Interviewer: The target is an acetyltransferase from Alphaproteobacteria, and the binder is a nanobody.
Target sequence: MTTTDSGLAVHRESPLGDDLVLLFQRHTADMHADTPPESIHMMPREALVAPGIDFFVLRDHGRPVAMGAIKRIDDSHAEIKSMHVLTEERGHGHSRRLLDAVIGHARAAGYQRISLETGPQPIFAAARGLYHRAGFAECGPFEGYEADPFSVFMTLQLTS
Starting nanobody sequence: QVQLQESGGGLVQPGGSLRLSCAASGSINRNTDMGWYRQAPGKQREQVATITWEGAAGYADSVKGRFTISRDNAKNTVYLQMNSLKPEDTAVYYCNALREFALDEGQESWGQGTQVTVSS

Predicted structure:
């Protein structure tokens, strides 16, 4: 029996895997415009090991091409965090595939709602469009957040 | 927008200690990580320490065991306790705030920097 090599799979994984370094470096570089990538230490990987966080990797024939996480807010609600798709892998539906898998996991884990923060500026329009097409709607600030002109909050009800 | 103001820099002898503070104003929330960076003359800026809203901290290898980052979310303030200072710690230290959005996006803010000089 040959293994399935259709290519694409999303799995829950440890963020500490050695082959994930490129993903974290690229995600970090996208966040830090003014700091050389070699001068940034990979502290965020360890933060994603914390209780209440589930971390996911999209692999293309075993090669990691995208990642994301959900963080528990409470037993019924989680927040999507730390999603990244390698730039050279964009345009292949990977963001949507990862998002769908994260949503599926959240539903299977018993969450009733999953939410996120993004930005209102035109540069974030593609991300907002992705979330809208996946069924998210804009909402008010959720757990611990406040209204902020530089934030857009979006949410998806999982019990339908 | 987030405005950041550092304080606590100065001149200190090797082996000494300093505590840097950074007061943040403006939009700080649960998705805002805080950090300290430094830039020595002739070198690129480098990350020294970072801390998440929940208090998870990370450090550059060169400062582990000597520096401690902490934050007070009620005061929107981040601190860097620097012990056992060495001449190679001499640099301008910058406070950083990074607001992370869910997908590949964020808003980064920097302070103006505070000079730390370690010399006899």
């Amino acid at each position: 029996m040959t293994t399935t090599d259709s290519g694409l799979a999303v799995h829950r994984e440890s963020p500490l895997g050695d082959d994930l370094v490129l993903l974290f470096q690229r995600h970090t570089a996208d966040m830090h415009a003014d700091t050389p990538p070699e001068s940034i230490h990979m502290m965020p990987r360890e933060a994603l090991v914390a209780p209440g966080i589930d971390f996911f990797v999209l692999r293309d024939h075993g090669r990691p091409v995208a990642m994301g996480a959900i963080k528990r807010i409470d037993d019924s609600h989680a927040e999507i965090k730390s999603m990244h798709v390698l730039t050279e892998e964009r345009g292949h539906g990977h963001s949507r595939r990862l998002l769908d898998a994260v949503i599926g996991h959240a539903r299977a884990a018993g969450y009733q709602r999953i939410s996120l923060e993004t930005g209102p500026q035109p540069i974030f329009a593609a991300a907002r469009g992705l979330y809208h097409r996946a069924g998210f709607a804009e909402c008010g600030p959720f757990e611990g957040y406040e209204a902020d002109p530089f934030s857009v909050f979006m949410t998806l009800q999982l019990t339908s | 927008q987030v405005q950041l103001q550092e304080s606590g820099g100065g001149l200190v002898q090797p082996g000494g200690s300093l505590r840097l503070s950074c007061a943040a104003s403006g939009s700080i929330n649960r998705n805002t990580d805080m950090g300290w960076y430094r830039q020595a003359p002739g070198k690129q800026r480098e990350q020294v320490a970072t801390i998440t809203w929940e208090g998870a901290a990370g450090y550059a290898d060169s400062v582990k065991g000597r520096f401690t980052i902490s934050r007070d979310n009620a005061k929107n303030t981040v601190y860097l306790q620097m012990n056992s200072l060495k001449p190679e710690d001499t640099a301008v230290y910058y406070c950083n705030a990074l607001r992370e959005f869910a997908l590949d996006e964020g808003q980064e803010s920097w302070g103006q920097g505070t000079q730390v000089t370690v010399s006899s």
Every structure and every change in binding discussed here is a structure prediction model's estimate, not a measurement.

The first variant changes Ala56 to Val in CDR2, and Phe101 to Tyr and Gln107 to Trp in CDR3. Could these changes boost the binder's avidity for the target?

Designer: Yes, the prediction is better binding, so all three changes carry forward into the parent. Residues are numbered straight along each chain, with no antibody scheme. In the starting design, Phe101 lies against the target's Glu117, Thr118, Gly119 and Phe124. Tyr101 keeps all of that, and its side chain adds a hydrogen bond to the backbone of the target's Phe150. Gln107 has only slight contact with Gln121 and Phe150, whereas Trp107 rests firmly on Phe150. Val56 stays against Ala47, as Ala56 did. A likely reason is that tyrosine and tryptophan offer this patch more aromatic surface and one more polar contact, but the three changes come together, so none can claim the credit.

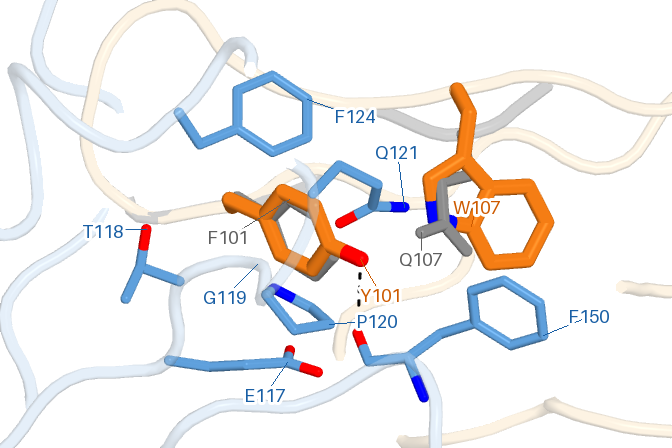
Phe101 to Tyr and Gln107 to Trp, with the old side chains in gray, the new ones in orange and target residues Glu117, Thr118, Gly119, Pro120, Gln121, Phe124 and Phe150 in blue. Only one of the repeated predictions is pictured each time, with dashes for its possible hydrogen bonds; the text counts only contacts that most of the models share.

Interviewer: On that parent, the next variant changes Asn31 to Lys in CDR1, Tyr59 to Gln at the end of CDR2 and the new Tyr101 to Ile. Is this likely to strengthen binding?

Designer: No, it is predicted to weaken it, and by a large margin, so the parent stands. In the parent, Asn31 hydrogen-bonds to the target's Glu79, Lys81, Glu117 and Tyr145, and also lies against the Tyr145 ring. Tyr101 has the contacts just described, while Tyr59 has no steady contact with the target. For the variant, the model can't settle on a reliable placement, so there are no new contacts to compare. One plausible factor is that isoleucine has neither the ring nor the hydroxyl that Tyr101 uses, though the three changes can't be separated.

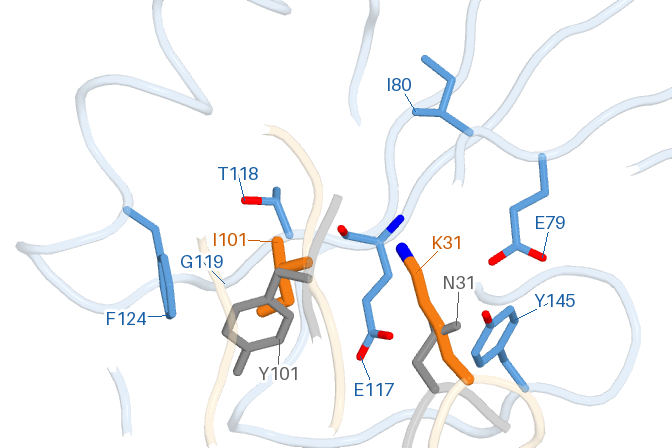
Tyr101 to Ile and Asn31 to Lys, near target residues Glu79, Ile80, Glu117, Thr118, Gly119, Phe124 and Tyr145.

Interviewer: Now two neighbours in CDR1: Arg30 to Asn and Asn31 to Thr. State whether that is favourable or unfavourable for binding.

Designer: Unfavourable, and strongly so in the prediction; the parent is unchanged. Arg30 lies along the target's Gly144 and Tyr145, next to the hydrogen-bonding group around Asn31. Again the variant gets no dependable pose, so the fate of each contact is unknown. Both replacements are smaller than the residues they replace, and may simply reach less of the target. Which of the two matters more is open.

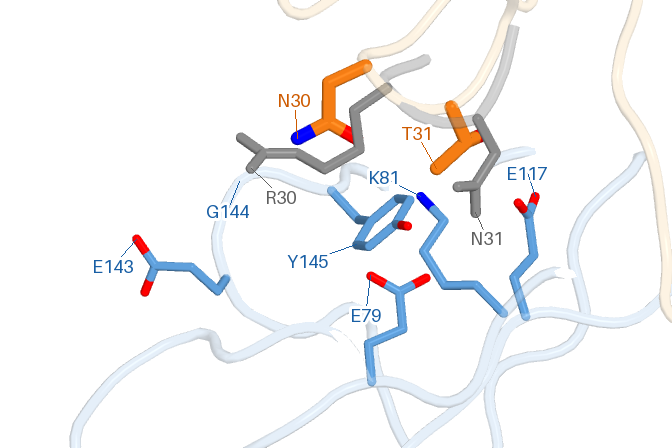
Asn31 to Thr and Arg30 to Asn, with the variant laid onto the earlier design's pose, near target residues Glu79, Lys81, Glu117, Glu143, Gly144 and Tyr145.

Interviewer: The next variant changes Gly58 to Met in CDR2 and Tyr101 back to Phe. Does that leave binding intact?

Designer: No, it is predicted to impair binding, so Gly58 and Tyr101 stay. Gly58 has no steady target contact in the parent, and Met58 gains one, against Pro44. Phe101 keeps the contacts with Glu117, Thr118, Gly119 and Phe124 but loses the hydrogen bond to the backbone of Phe150. Glu108, elsewhere in CDR3, also loses a hydrogen bond to the backbone of Asp34. The missing tyrosine hydroxyl is a reasonable suspect, but Met58 could be contributing too.

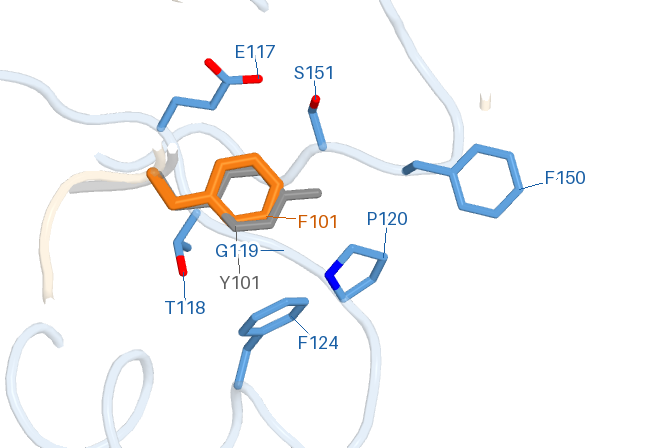
Tyr101 to Phe, near target residues Glu117, Thr118, Gly119, Pro120, Phe124, Phe150 and Ser151.

Interviewer: Here is a single change, at the end of CDR3. If we make Glu108 to Ser, do we lose affinity?

Designer: No, predicted affinity is about the same, and with no gain to keep, the parent retains Glu108. That glutamate hydrogen-bonds to the side chain of the target's His32 and to the backbones of Ala33 and Asp34. It also puts its negative charge close to that of Asp34. Ser108 gives up nearly all of this, with only faint contact left to Met31 and Asp34. Relief from the clash of like charges may offset the lost hydrogen bonds.

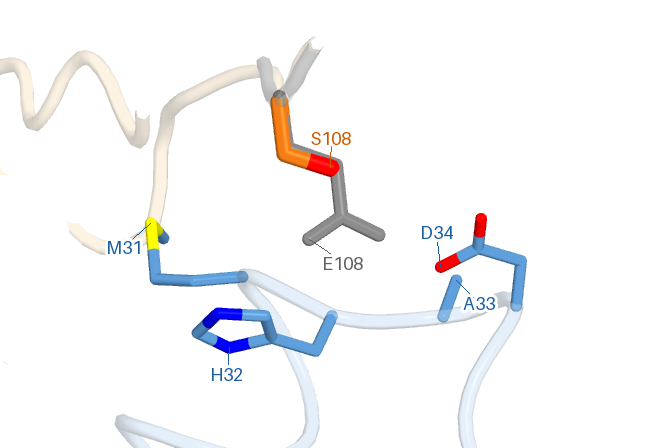
Glu108 to Ser, near target residues Met31, His32, Ala33 and Asp34.

Interviewer: Three changes in CDR3 next: Tyr101 to Lys, Asp104 to Val and Gly106 to Leu. Could they boost avidity?

Designer: No, the model predicts a severe loss of binding, and the parent stays as it was. Asp104 is a busy residue. It forms a salt bridge with the target's Arg90, hydrogen-bonds to His84 and to the backbone of Val85, and pairs backbone to backbone with Met83. It also sits near the like charge of Asp30. Gly106 touches the target only lightly. The model gives the variant no trustworthy pose, but valine can't form a salt bridge with Arg90, and that may be part of the trouble. The share of each change is unknown.

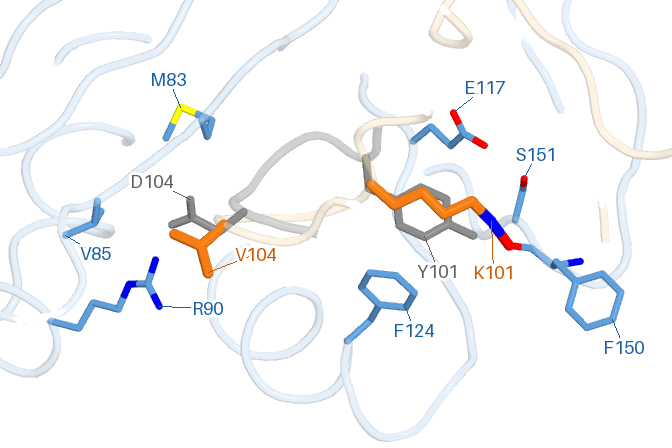
Tyr101 to Lys and Asp104 to Val, near target residues Met83, Val85, Arg90, Glu117, Phe124, Phe150 and Ser151.

Interviewer: Staying in CDR3, the next variant changes Arg99 to Lys and Asp104 to Gly. Is this likely to strengthen binding?

Designer: No, it is probably neutral, so neither change is adopted. Arg99 forms salt bridges with the target's Glu117 and Asp148 and hydrogen-bonds to Ser151; Lys99 keeps only the bridge to Glu117. Gly104 keeps the backbone pairing with Met83 but loses the contacts with His84, Val85 and Arg90. Asn31 also loses some contact, while Ser27, Glu100 and Ala102 gain a little. On contacts alone I would expect a cost, and they don't explain why the prediction holds level.

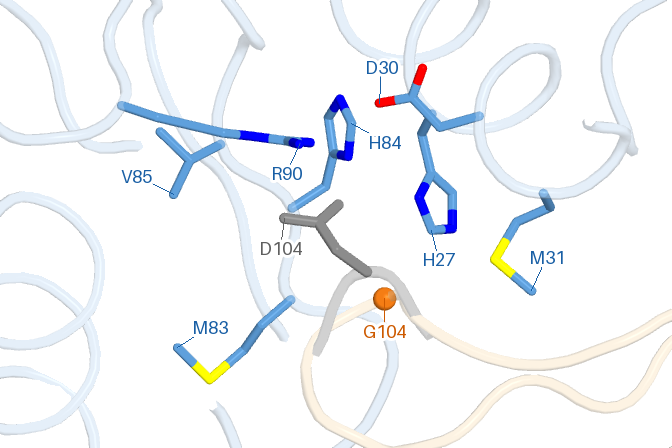
Asp104 to Gly, near target residues His27, Asp30, Met31, Met83, His84, Val85 and Arg90.

Interviewer: Back to position 108, this time keeping the acid but shortening it: Glu108 to Asp. Favourable or unfavourable for binding?

Designer: Favourable, by the prediction, and Asp108 joins the parent. It keeps the hydrogen bond to His32 and still lies against that residue. It gives up the hydrogen bonds to the backbones of Ala33 and Asp34, but its charge is no longer crowded against Asp34. That suggests a shorter acid keeps the useful partner and avoids the repulsion, which also fits the level result with serine.

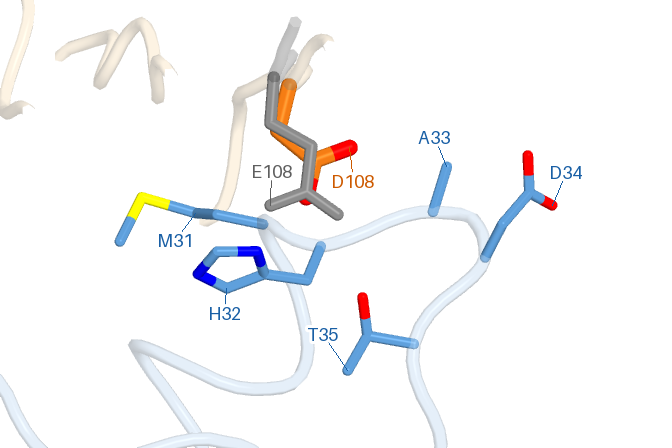
Glu108 to Asp, near target residues Met31, His32, Ala33, Asp34 and Thr35.

Interviewer: On the parent with Asp108, the next variant changes Glu54 to Asp and Tyr59 to Trp around CDR2, and Arg99 to Val in CDR3. Does it leave binding intact?

Designer: No, binding is predicted to be badly impaired, and the parent is kept. Glu54 makes a salt bridge with the target's Lys71, Tyr59 still has no steady contact, and Arg99 bridges Glu117 and Asp148. The variant's pose is too uncertain to read contacts from. Uncharged valine can't answer those two target acids as arginine does, which is a likely contributor, but the other changes can't be ruled out.

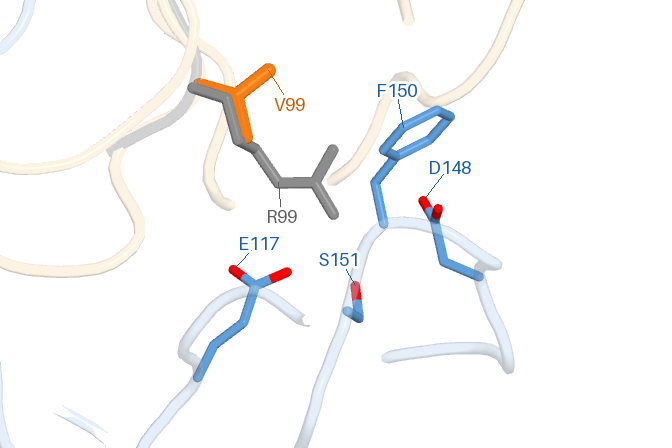
Arg99 to Val, with the variant laid onto the earlier design's pose, near target residues Glu117, Asp148, Phe150 and Ser151.

Interviewer: Two polar residues now: Asp33 to Asn in CDR1 and Thr52 to Val in CDR2. If we make these changes, do we lose affinity?

Designer: No, the model expects a gain, and both changes enter the parent. Asn33 stays against the target's Met43, as Asp33 did. Thr52 has only slight contact with Met43 and Ala47, whereas Val52 settles against Pro44 and Ala47. Arg30 also gains a hydrogen bond to the backbone of Glu143, while Glu100 loses one to His27. Nonpolar valine plausibly suits Pro44 and Ala47 better than threonine, but the two changes aren't tested apart.

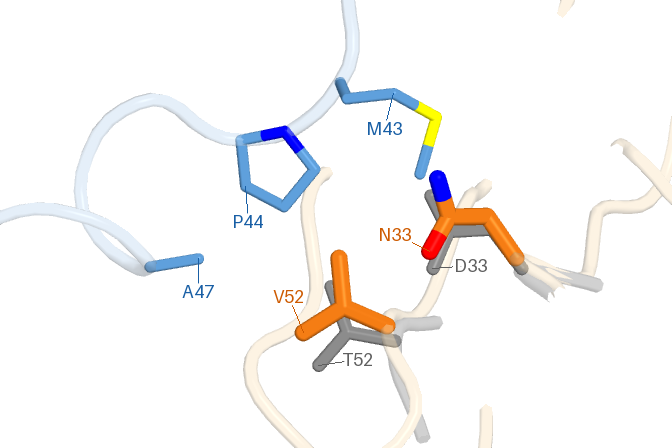
Thr52 to Val and Asp33 to Asn, near target residues Met43, Pro44 and Ala47.

Interviewer: Another single change: Gly58 to Ala in CDR2. Could it boost avidity?

Designer: No, binding likely stays level, so Gly58 remains. Glycine just grazes the target's Pro44, and Ala58 makes a fuller contact with it. One added methyl group is probably too small to shift the prediction.

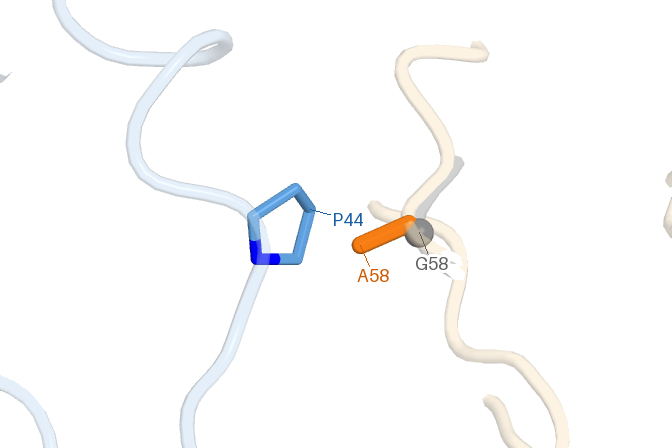
Gly58 to Ala, near target residue Pro44.

Interviewer: The next variant trims three CDR3 side chains: Asp104 to Gly, Trp107 to Thr and Asp108 to Gly. Is it likely to strengthen binding?

Designer: No, it is predicted to weaken it, and the parent keeps all three residues. Gly104 again holds only the backbone pairing with Met83. Thr107 leaves Phe150 and has just a faint touch on Gln121, and Gly108 loses His32 altogether. Thr50 also loses Met43. Small gains at Glu100, Ala102 and Leu103 don't appear to compensate. The variant gives up two charges and an aromatic ring at once, a sensible reason for the decline, though not one that can be pinned to a single position.

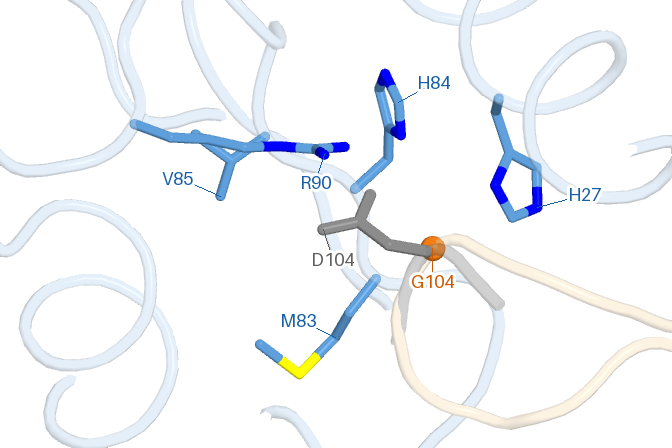
Asp104 to Gly, near target residues His27, Met83, His84, Val85 and Arg90.

Interviewer: Now Ser27 to Glu and Asn29 to Asp in CDR1, with Ala57 to Ser in CDR2. Favourable or unfavourable?

Designer: Unfavourable, with a large predicted loss; the parent is unchanged. Ser27 hydrogen-bonds to the target's Asp148 and lies against Phe150. Asn29 hydrogen-bonds to Glu117 and lies against Tyr145. Ala57 only brushes Pro44. No reliable pose emerges for the variant, but it places new negative charges beside Asp148 and Glu117, so repulsion is a fair inference. The three changes remain unseparated.

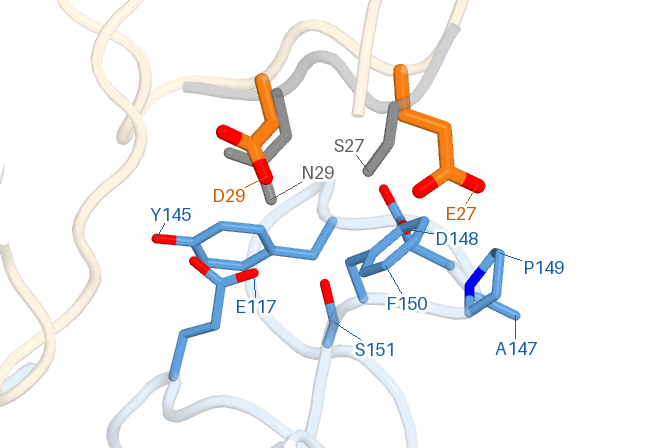
Asn29 to Asp and Ser27 to Glu, with the variant laid onto the earlier design's pose, near target residues Glu117, Tyr145, Ala147, Asp148, Pro149, Phe150 and Ser151.

Interviewer: Next, Glu54 to Asp in CDR2 with Asp104 to Val in CDR3. Does that leave binding intact?

Designer: No, the model expects it to impair binding, so the parent stands. Asp54 still forms the salt bridge with Lys71. Val104 keeps the backbone pairing with Met83 but loses His84, the backbone of Val85 and the salt bridge with Arg90. Asn33 and Thr50 also come away from Met43, while Gln47 picks up Met42. Losing the charge opposite Arg90 is the likelier cause, though the shorter acid at 54 isn't cleared.

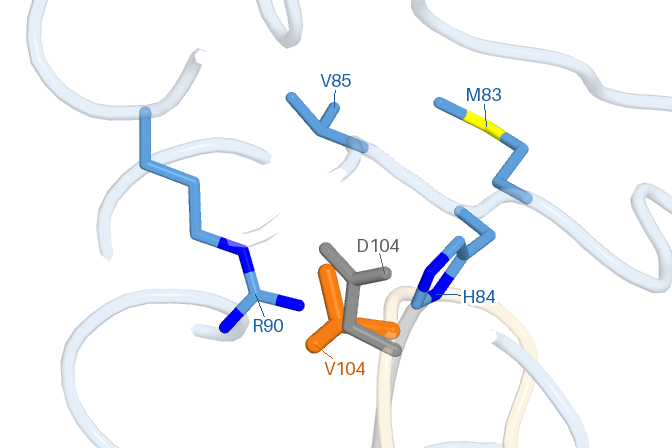
Asp104 to Val, near target residues Met83, His84, Val85 and Arg90.

Interviewer: A single change at the start of CDR3: Leu98 to Met. If we make it, do we lose affinity?

Designer: No, predicted affinity is kept, but it doesn't rise, so Leu98 stays. Leucine lies against the target's Met31 and His32, and Met98 does the same while also reaching Met43. Both side chains are nonpolar and similar in size, which may be why the swap matters so little.

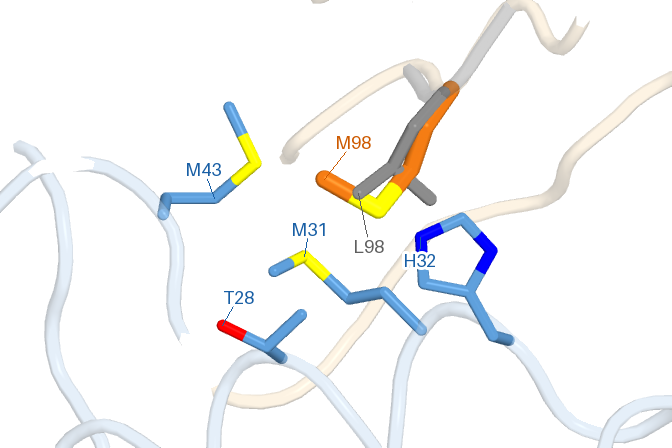
Leu98 to Met, near target residues Thr28, Met31, His32 and Met43.

Interviewer: And Gly58 to Asp in CDR2 with Leu103 to Tyr in CDR3? Could that boost avidity?

Designer: No, the prediction is weaker binding, and the parent is retained. This is surprising at position 103. Leu103 lies against Met83 alone, whereas Tyr103 also reaches His84, Val85, Ser95, Leu130 and Tyr131, and hydrogen-bonds to Ser95. Those added contacts don't explain a decline. Asp58 touches Pro44 but brings its negative charge near the target's Glu46, so repulsion there may contribute.

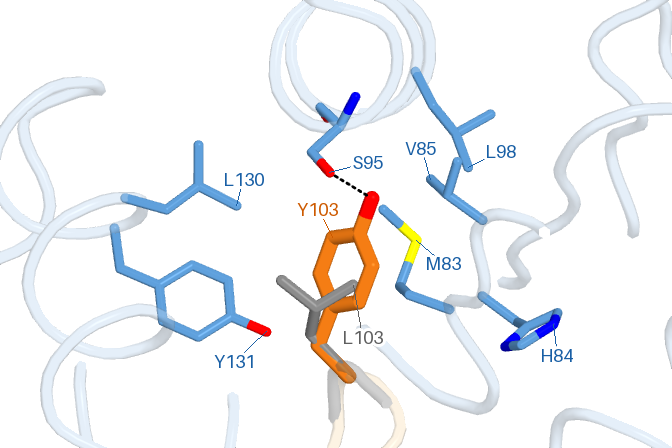
Leu103 to Tyr, near target residues Met83, His84, Val85, Ser95, Leu98, Leu130 and Tyr131.

Interviewer: So which design finishes as the best?

Designer: The parent that took in Asn33 and Val52. It also carries Val56, Tyr101, Trp107 and Asp108, and is predicted to bind far better than the starting design. Whether it really binds is unknown.
Final nanobody sequence: QVQLQESGGGLVQPGGSLRLSCAASGSINRNTNMGWYRQAPGKQREQVATIVWEGVAGYADSVKGRFTISRDNAKNTVYLQMNSLKPEDTAVYYCNALREYALDEGWDSWGQGTQVTVSS

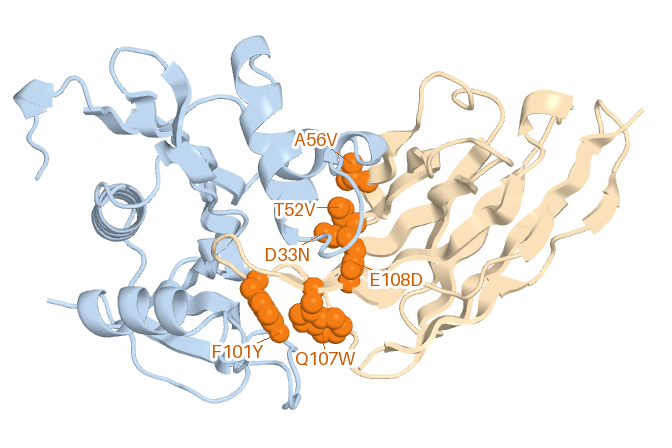
The whole final complex, with the target in pale blue, the binder in pale orange and the side chains that differ from the start as orange spheres.

Interviewer: What does this target want from a binder?

Designer: The predictions favor CDR3 as the core.

At 101 they favor tyrosine, an aromatic ring with a hydroxyl, set against Phe124 and the backbone of Phe150. Phe, Ile and Lys all appear in weaker variants, always alongside other changes. At 107, tryptophan against Phe150 looks useful.

Position 99 seems to want a positive charge facing Glu117 and Asp148. Lysine appears in a variant that holds level, valine in one that fares far worse. At 104, aspartate suits Arg90 and His84. Valine there goes with predicted losses both times, while glycine gives one level result and one loss, so the need is probable rather than absolute. At 108, a short acid reaches His32 without crowding Asp34, and this is the clearest lesson, because glutamate, serine and aspartate are compared there on their own.

In CDR1, the predictions favor keeping Arg30 and the polar Asn29 and Asn31 near Glu117, Glu143 and Tyr145. In CDR2, small nonpolar residues at 52 and 56 suit Pro44 and Ala47, and an acid at 54 pairs with Lys71. Position 58 accepts alanine but offers little reward.

Adding negative charge near Glu117, Asp148 or Glu46 looks best avoided. And don't judge a change by contact count alone: Tyr103 gains many contacts in a variant that is still predicted to be weaker.